A phenylalanine on a loop of the target, next to a set of strands bearing isoleucine and valine side chains, is the most distinctive residue of this site. The target is a snake toxin/toxin-like domain-containing protein from Elopomorpha, possibly a single domain of it, and the binder is a 63-residue minibinder.

Target sequence: MGSFTLTLSVLVISCYVAQALKCYHCPFNTTCDPPEVMECGYLETWCIRIAIHSMNVGGTIQRCAKEAECSGEKHLPQLVEKHCCDTDLCN

Starting binder sequence: SPSSAEAVALDVRLARRFFRKQYEELEANGEATPEAVRRLRKLKRAVINVILGGDGEEEEEDD

Structure prediction before any mutation:
């Protein structure tokens, strides 16, 4: 009878972990008005926004991202801005 | 909607296409000097590296 209690606990934990982050999605060099919504996958706990300010490139990249993309050193070229956040549609 | 891996792959493809067009414009205007081409190539590498989740620094061993 202990198997039922253990099974129930696993189901509850699985439901909690299965709650996926949602981020806006906008491809490189694309006008998104409005951007689409994407549902993040496993270990994608961040939304990312990458703004590229080149002579002929406007707009932003928006998508789901993993921790490694958001927690590293911030030696970006002056023409690139990167912002990460961890709430639904924050990017 | 696409997976994040598919989203990144599309961004790389679009970036490569964009920088190819930038090079073609330099040639068409007679502005494809070695220095201008070098600057464009360096920017392309930095942009693609950032798209792939890197810090945007150009590395000696790219590819």
């Amino acid at each position: 009878m202990g198997s039922f209690t253990l099974t129930l606990s696993v189901l509850v934990i699985s439901c909690y972990v299965a709650q996926a982050l949602k981020c806006y999605h906008c491809p490189f060099n694309t006008t998104c008005d409005p951007p689409e919504v994407m549902e993040c996958g496993y270990l994608e706990t961040w939304c990312i926004r990458i703004a590229i300010h080149s002579m002929n490139v406007g707009g932003t990249i928006q998508r789901c991202a993993k921790e490694a993309e958001c927690s590293g050193e911030k030696h970006l070229p002056q023409l690139v801005e990167k912002h990460c956040c961890d709430t639904d549609l924050c990017n | 909607s696409p997976s994040s891996a598919e989203a990144v792959a599309l961004d790389v493809r679009l970036a490569r296409r964009f920088f190819r067009k930038q090079y073609e414009e330099l040639e068409a205007n007679g502005e494809a000097t070695p220095e201008a081409v070098r600057r464009l190539r360096k920017l392309k590498r930095a942009v693609i590296n950032v798209i792939l989740g890197g810090d945007g620094e150009e590395e000696e061993e790219d590819d």

All structures and effects are computed rather than measured, each effect by comparing predicted interfaces. In the starting model, the loop phenylalanine, target F28, meets D11, L14, A15 and F18 from the binder's first helix and V47 from its second. The second helix also lies against target I50, I52, I61 and V80. Each variant applies one or more swaps to the running best, which is initially the starting binder.

## Variant 1: L14Y

The predicted outcome of L14Y for engagement of the target is a large loss. Binder L14, on the first helix, rests against target F28, and the tyrosine keeps that contact while also reaching target P27 and T30. The added contacts do not explain the loss, although a broad, rigid ring may be hard to accommodate beside this loop. The swap is dropped.

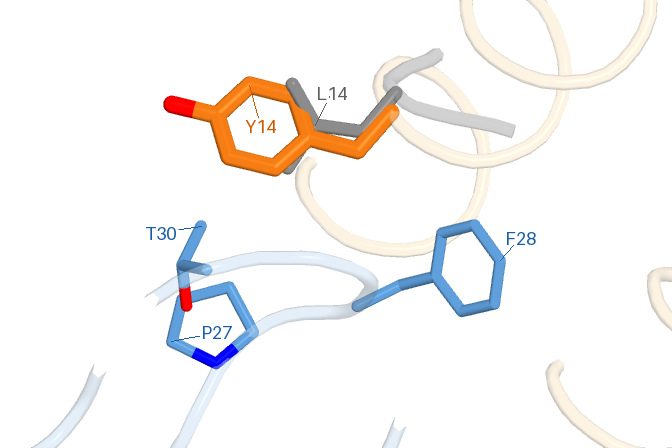
L14Y, with the old side chain in gray, the new one in orange and target P27, F28 and T30 in blue. These views use one predicted model apiece and draw its polar contacts as dashes; the text counts only contacts that most of the models share.

## Variant 2: S1R and F18W

Together, S1R and F18W weaken modelled binding to the target. At the binder's N terminus, arginine gives up the serine's contact with target M38, and binder P2 leaves target H25. On the first helix, tryptophan still meets target F28 but trades target V57 for the more polar N29 and S54. Either change could be responsible, and neither is kept.

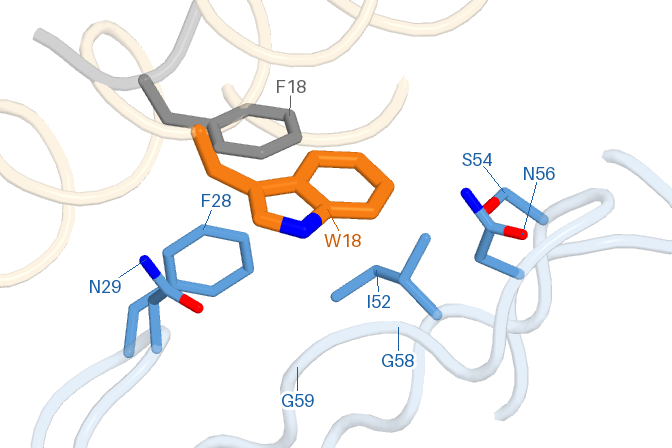
F18W among target residues including F28, N29, I52 and S54.

## Variant 3: D11M and G53K

The variant with D11M and G53K shows greatly reduced predicted binding. Binder D11, on the first helix, lies against target F28 and hydrogen-bonds to its backbone, while the binder's loop residue G53 only grazes target E69 and K82. The variant cannot be placed reliably on the target, so its contacts are unknown. Removing the hydrogen-bonding carboxylate is a plausible cause, though this pair does not isolate it. Both swaps are discarded.

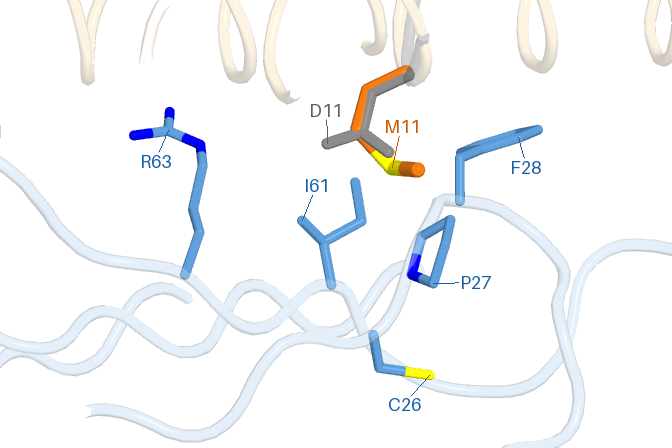
D11M laid onto the earlier design's pose, with target P27, F28, I61 and R63.

## Variant 4: A7L, D11E and E57D

With A7L, D11E and E57D in place, computed binding is far weaker than for the running best. Beforehand, binder A7 on the first helix just brushes target H25, and binder E57 in the tail has no lasting partner. The variant's binding geometry is uncertain. Glutamate keeps the charge of D11 but adds a methylene, which may spoil the bond to the target F28 backbone, although the other swaps could contribute. None is carried forward.

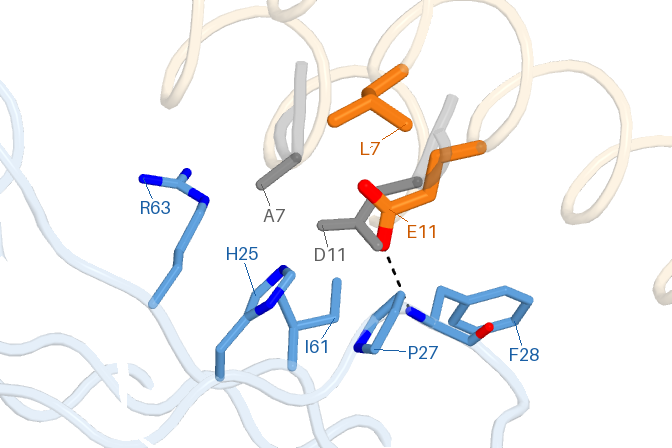
D11E and A7L beside target H25, P27, F28, I61 and R63.

## Variant 5: L10R

L10R in the binder is expected to lower affinity for the target. Both leucine and arginine at this first-helix position touch target P27, but binder S1, P2 and V8 lose their respective contacts with target M38, H25 and R63. A long, charged side chain may sit less well on the proline ring and shift the binder's N-terminal end. Leucine stays.

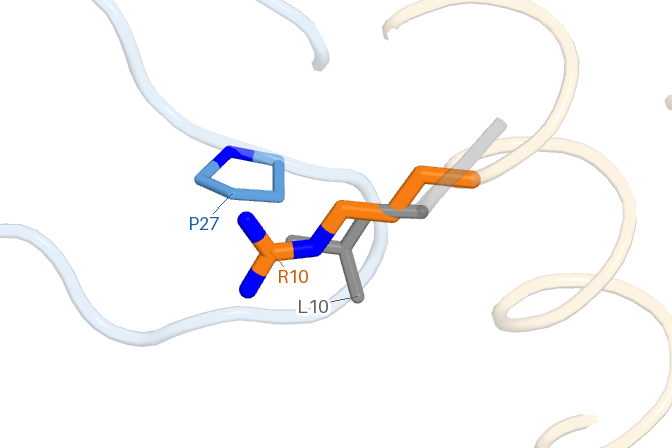
L10R next to target P27.

## Variant 6: D11I

For mutant D11I, predicted target binding is sharply diminished. No dependable bound arrangement emerges, and this time the effect belongs to position 11 alone. The branched hydrocarbon of isoleucine cannot replace the aspartate's hydrogen bond to the target F28 backbone, which suggests that this bond helps locate the first helix. The running best is unchanged.

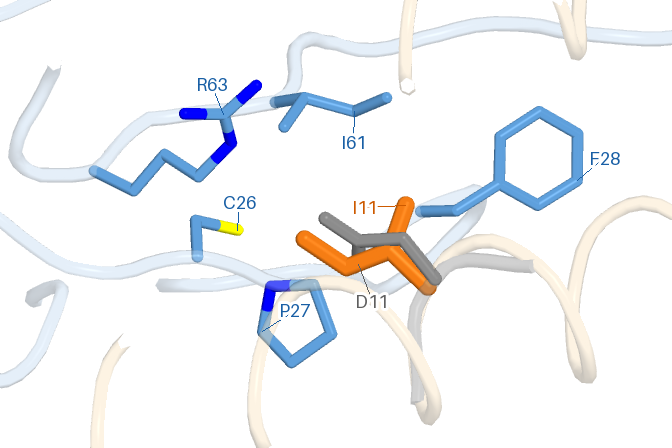
D11I superimposed on the earlier design's pose, near target P27, F28, I61 and R63.

## Variant 7: A7V, D11P and F18Y

The modelled outcome of A7V, D11P and F18Y for target engagement is a large loss. In the running best, A7 skims target H25, D11 bonds to the target F28 backbone, and F18 lies against target F28 and V57. The variant's placement is too uncertain to assign new contacts. Proline removes the carboxylate and tends to disrupt helices, making it the likeliest cause, but the three effects cannot be separated. All are dropped.

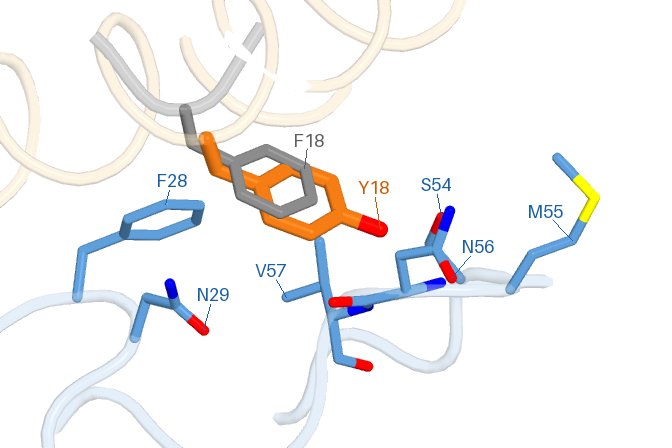
F18Y laid onto the earlier design's pose, with target F28, N29, M55 and V57.

## Variant 8: A7G and L10M

A7G with L10M weakens predicted binding to the target. Binder position 7 exchanges a marginal contact with target H25 for one with target R63, and methionine fails to hold the leucine's contact with target P27. As with L10R, binder S1, P2 and V8 lose their partners. Glycine may loosen the helix, or leucine may fit the proline better than a more flexible chain does. Neither swap is retained.

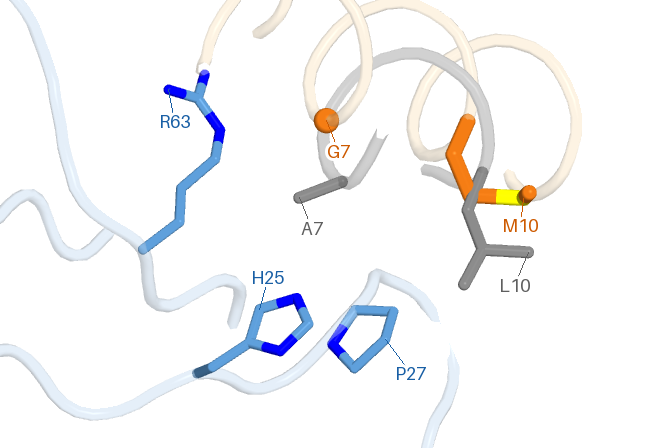
A7G and L10M with target H25, P27 and R63.

## Variant 9: D11L and L43W

The variant carrying D11L and L43W shows much lower computed binding. Leucine at position 11 is close to aspartate in size, but its side chain cannot bond to the target F28 backbone. Tryptophan adds bulk on the second helix, where binder L43 only grazes target S54 and L79. No trustworthy pose results, as with the earlier D11 replacements, so little can be concluded about L43W. The starting binder remains the running best.

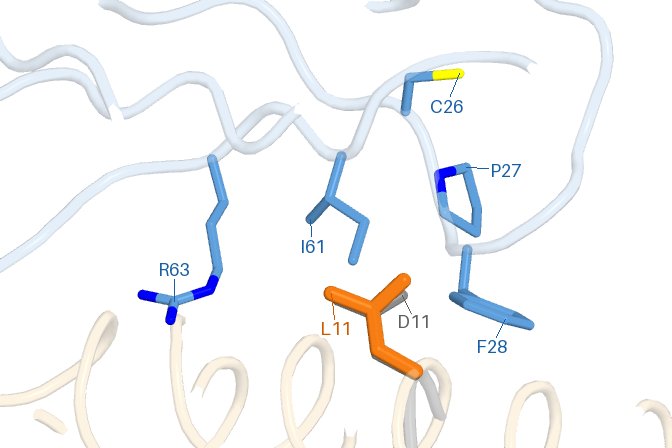
D11L overlaid on the earlier design's pose, beside target P27, F28, I61 and R63.

## Variant 10: K21R and V47F

With K21R and V47F in place, predicted binding is stronger than for the running best. Position 21 on the first helix makes no persistent target contact as either residue. On the second helix, V47 touches target F28 and I52, and phenylalanine extends that reach to target I50 and V80. Binder F19 and L43 also settle against target I52, and L43 against target L79. The ring probably fills a hydrophobic space that valine only partly occupies, although it is not tested alone here. Both swaps enter the running best.

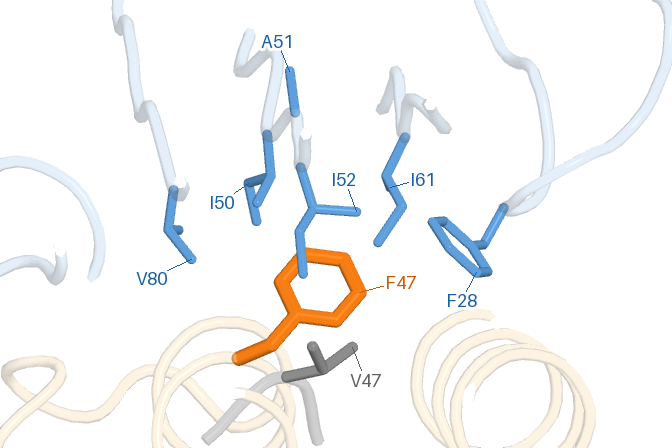
V47F among target F28, I50, A51, I52, I61 and V80.

## Variant 11: L14K, V50A and D55F

L14K, V50A and D55F in the binder are together expected to raise affinity. Lysine preserves the contacts that L14 now makes with target P27 and F28, perhaps because its flexible aliphatic stem fits where tyrosine's ring does not. On the second helix, V50A gives up packing against target I50 and gains a backbone hydrogen bond to target K82. In the tail, D55F loses a main-chain hydrogen bond with target H75 and finds no stable replacement.

Elsewhere, binder F47 gains target I61, while binder I51 loses its backbone bond to target R63. The smaller alanine may let the second helix reseat, but no single swap can be credited. All three are carried forward.

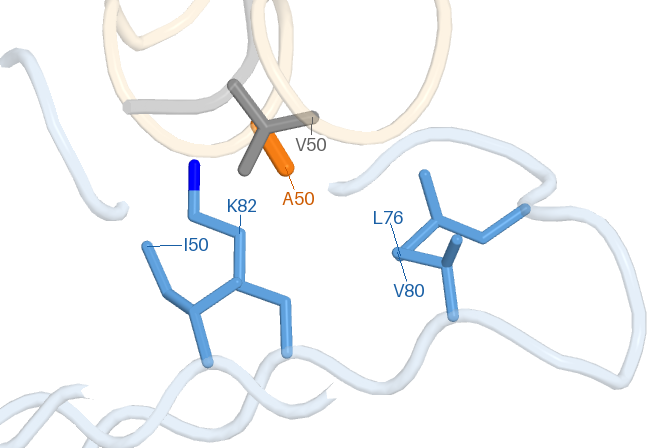
V50A near target I50, L76, V80 and K82.

## Variant 12: F47V

For mutant F47V, modelled target binding is diminished. The return to valine keeps target F28 and I52 but forfeits target I50, I61 and V80. Binder F19 leaves target I52, and binder D11 loses the contact with target I61 and the salt bridge with target R63 that it has in the running best. A new contact from binder F18 to target N29 and a restored bond from binder I51 to target R63 do not compensate. This reversal isolates the benefit of phenylalanine, which stays.

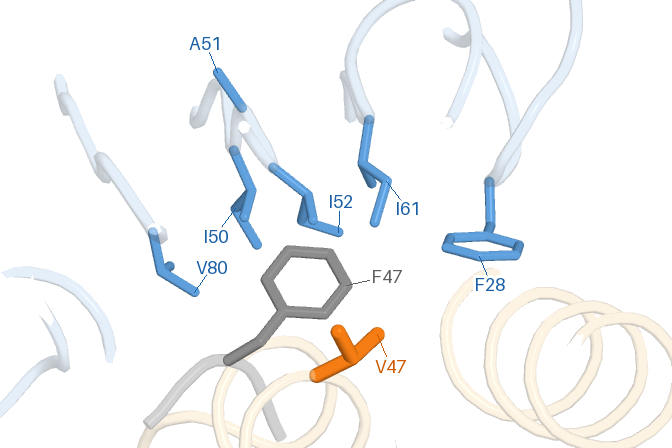
F47V with target F28, I50, I52, I61 and V80.

## Variant 13: L43R, F47M and E57Y

The computed outcome of L43R, F47M and E57Y for engagement of the target is a large loss. Arginine replaces the leucine's packing against target I52 and L79 with a hydrogen bond to the target H53 backbone. Methionine retains target F28, I50 and I52 but misses I61 and V80, and the tail swap ends a faint contact with target K74. Thinner coverage of the hydrophobic strands is a reasonable explanation, though the individual shares are unknown. The set is discarded.

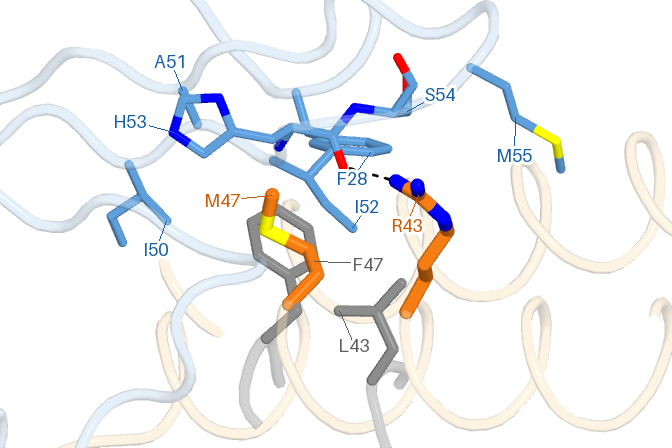
F47M and L43R beside target residues including F28, I50, I52 and H53.

## Variant 14: D11E, G53A and E59A

Combining D11E, G53A and E59A weakens predicted binding. Glutamate keeps the contact with target I61 and the salt bridge with target R63, but loses the hydrogen bond to the target F28 backbone. Binder position 53 remains at the fringe near target K82, and position 59 has no settled contact before or after. The contacts point toward D11E without proving it responsible, and the running best stands.

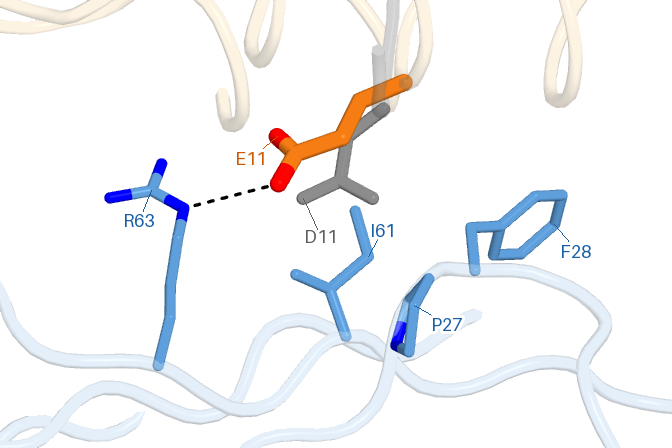
D11E with target P27, F28, I61 and R63.

## Variant 15: D11E

The D11E variant shows reduced binding to the target in the model. Glutamate lies against target I61 and R63 and maintains the salt bridge, yet the bond to the target F28 backbone is again absent. With the swap isolated, charge alone appears insufficient, and the shorter aspartate probably holds its carboxylate at a better distance from the loop. D11 is retained.

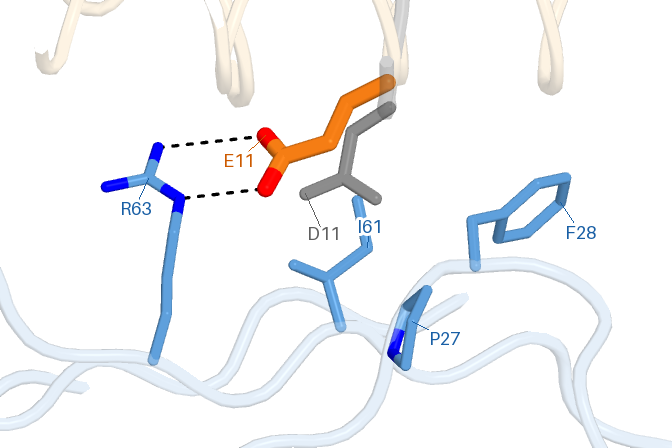
The single swap D11E beside target P27, F28, I61 and R63.

## Variant 16: F47M and G54W

With F47M and G54W in place, expected binding is far weaker than for the running best. Methionine reaches most of the phenylalanine's partners but not target V80. Binder D11 loses its bond to the target F28 backbone and binder F19 leaves target I52, while binder F18 gains target N29. The flexible methionine may brace the interface less well than a ring does. Binder loop position 54 has no consistent target contact either way, but replacing its glycine could matter indirectly. Neither swap is kept.

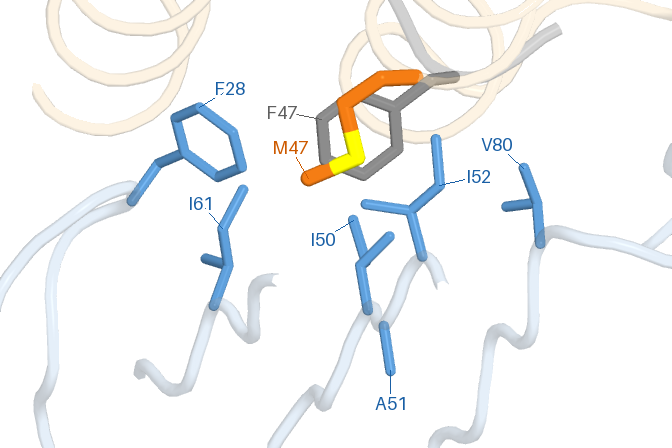
F47M among target F28, I50, I52, I61 and V80.

## Variant 17: V8A

V8A in the binder is expected to raise affinity for the target. In the running best, this first-helix valine only brushes target R63 and E69, and alanine keeps just a faint contact with R63. Binder S4 gains a backbone hydrogen bond to target E44, while binder D11 loses its salt bridge with target R63. A smaller, helix-favoring residue may help the start of the helix settle, though these mixed changes do not fully explain the gain. The swap is kept.

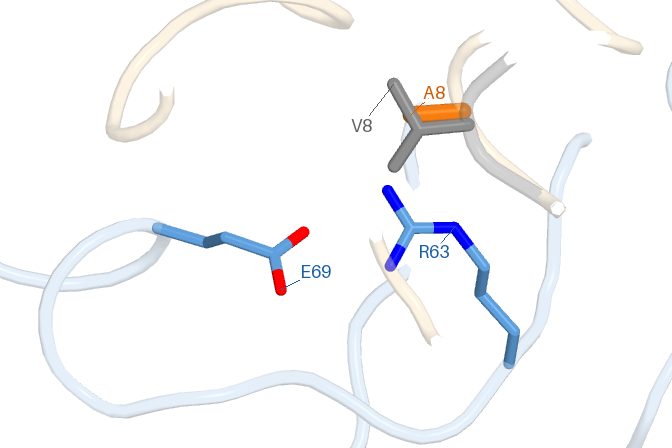
V8A near target R63 and E69.

## The resulting design

The overall best design carries V8A, L14K, K21R, V47F, V50A and D55F. It is predicted to bind far better than the starting binder, and its interface is modelled with confidence.

Final binder sequence: SPSSAEAAALDVRKARRFFRRQYEELEANGEATPEAVRRLRKLKRAFINAILGGFGEEEEEDD

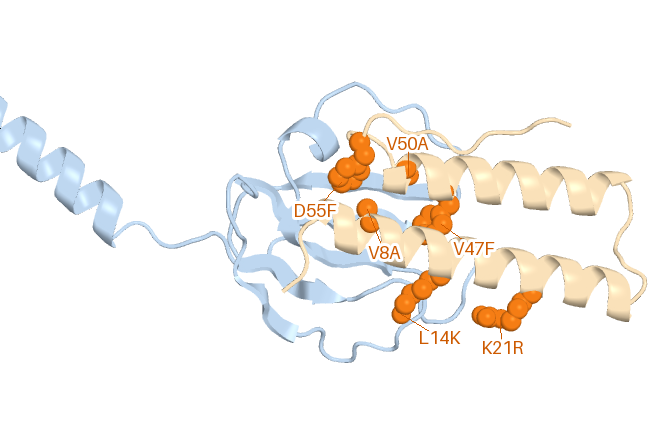
The whole final complex, with the target in pale blue, the binder in pale orange and the side chains that differ from the start as orange spheres.

The predictions favor a binder that surrounds target F28 and covers the neighboring hydrophobic strands, with the clearest evidence at binder positions 11 and 47. Position 11 calls for aspartate, whose hydrogen bond to the target F28 backbone seems to matter more than a salt bridge with target R63. Position 47 does best with phenylalanine, which in the final model spans target F28, I50, A51, I52, I61 and V80.

Around them, binder K14, A15 and F18 enclose target F28, while the hydrophobic binder residues F19, L43 and I51 together cover target I50, I52, I61 and L79. Alanine is favored over valine at binder position 8. Binder K14, A50 and F55, the last now resting against target E69, are supported only as a group.

The predictions argue against hydrophobic or longer side chains at binder position 11, valine at 47, tyrosine at 14 and arginine at 10. Methionine at 47 and arginine at 43 also look unfavorable, although both appear only alongside other swaps.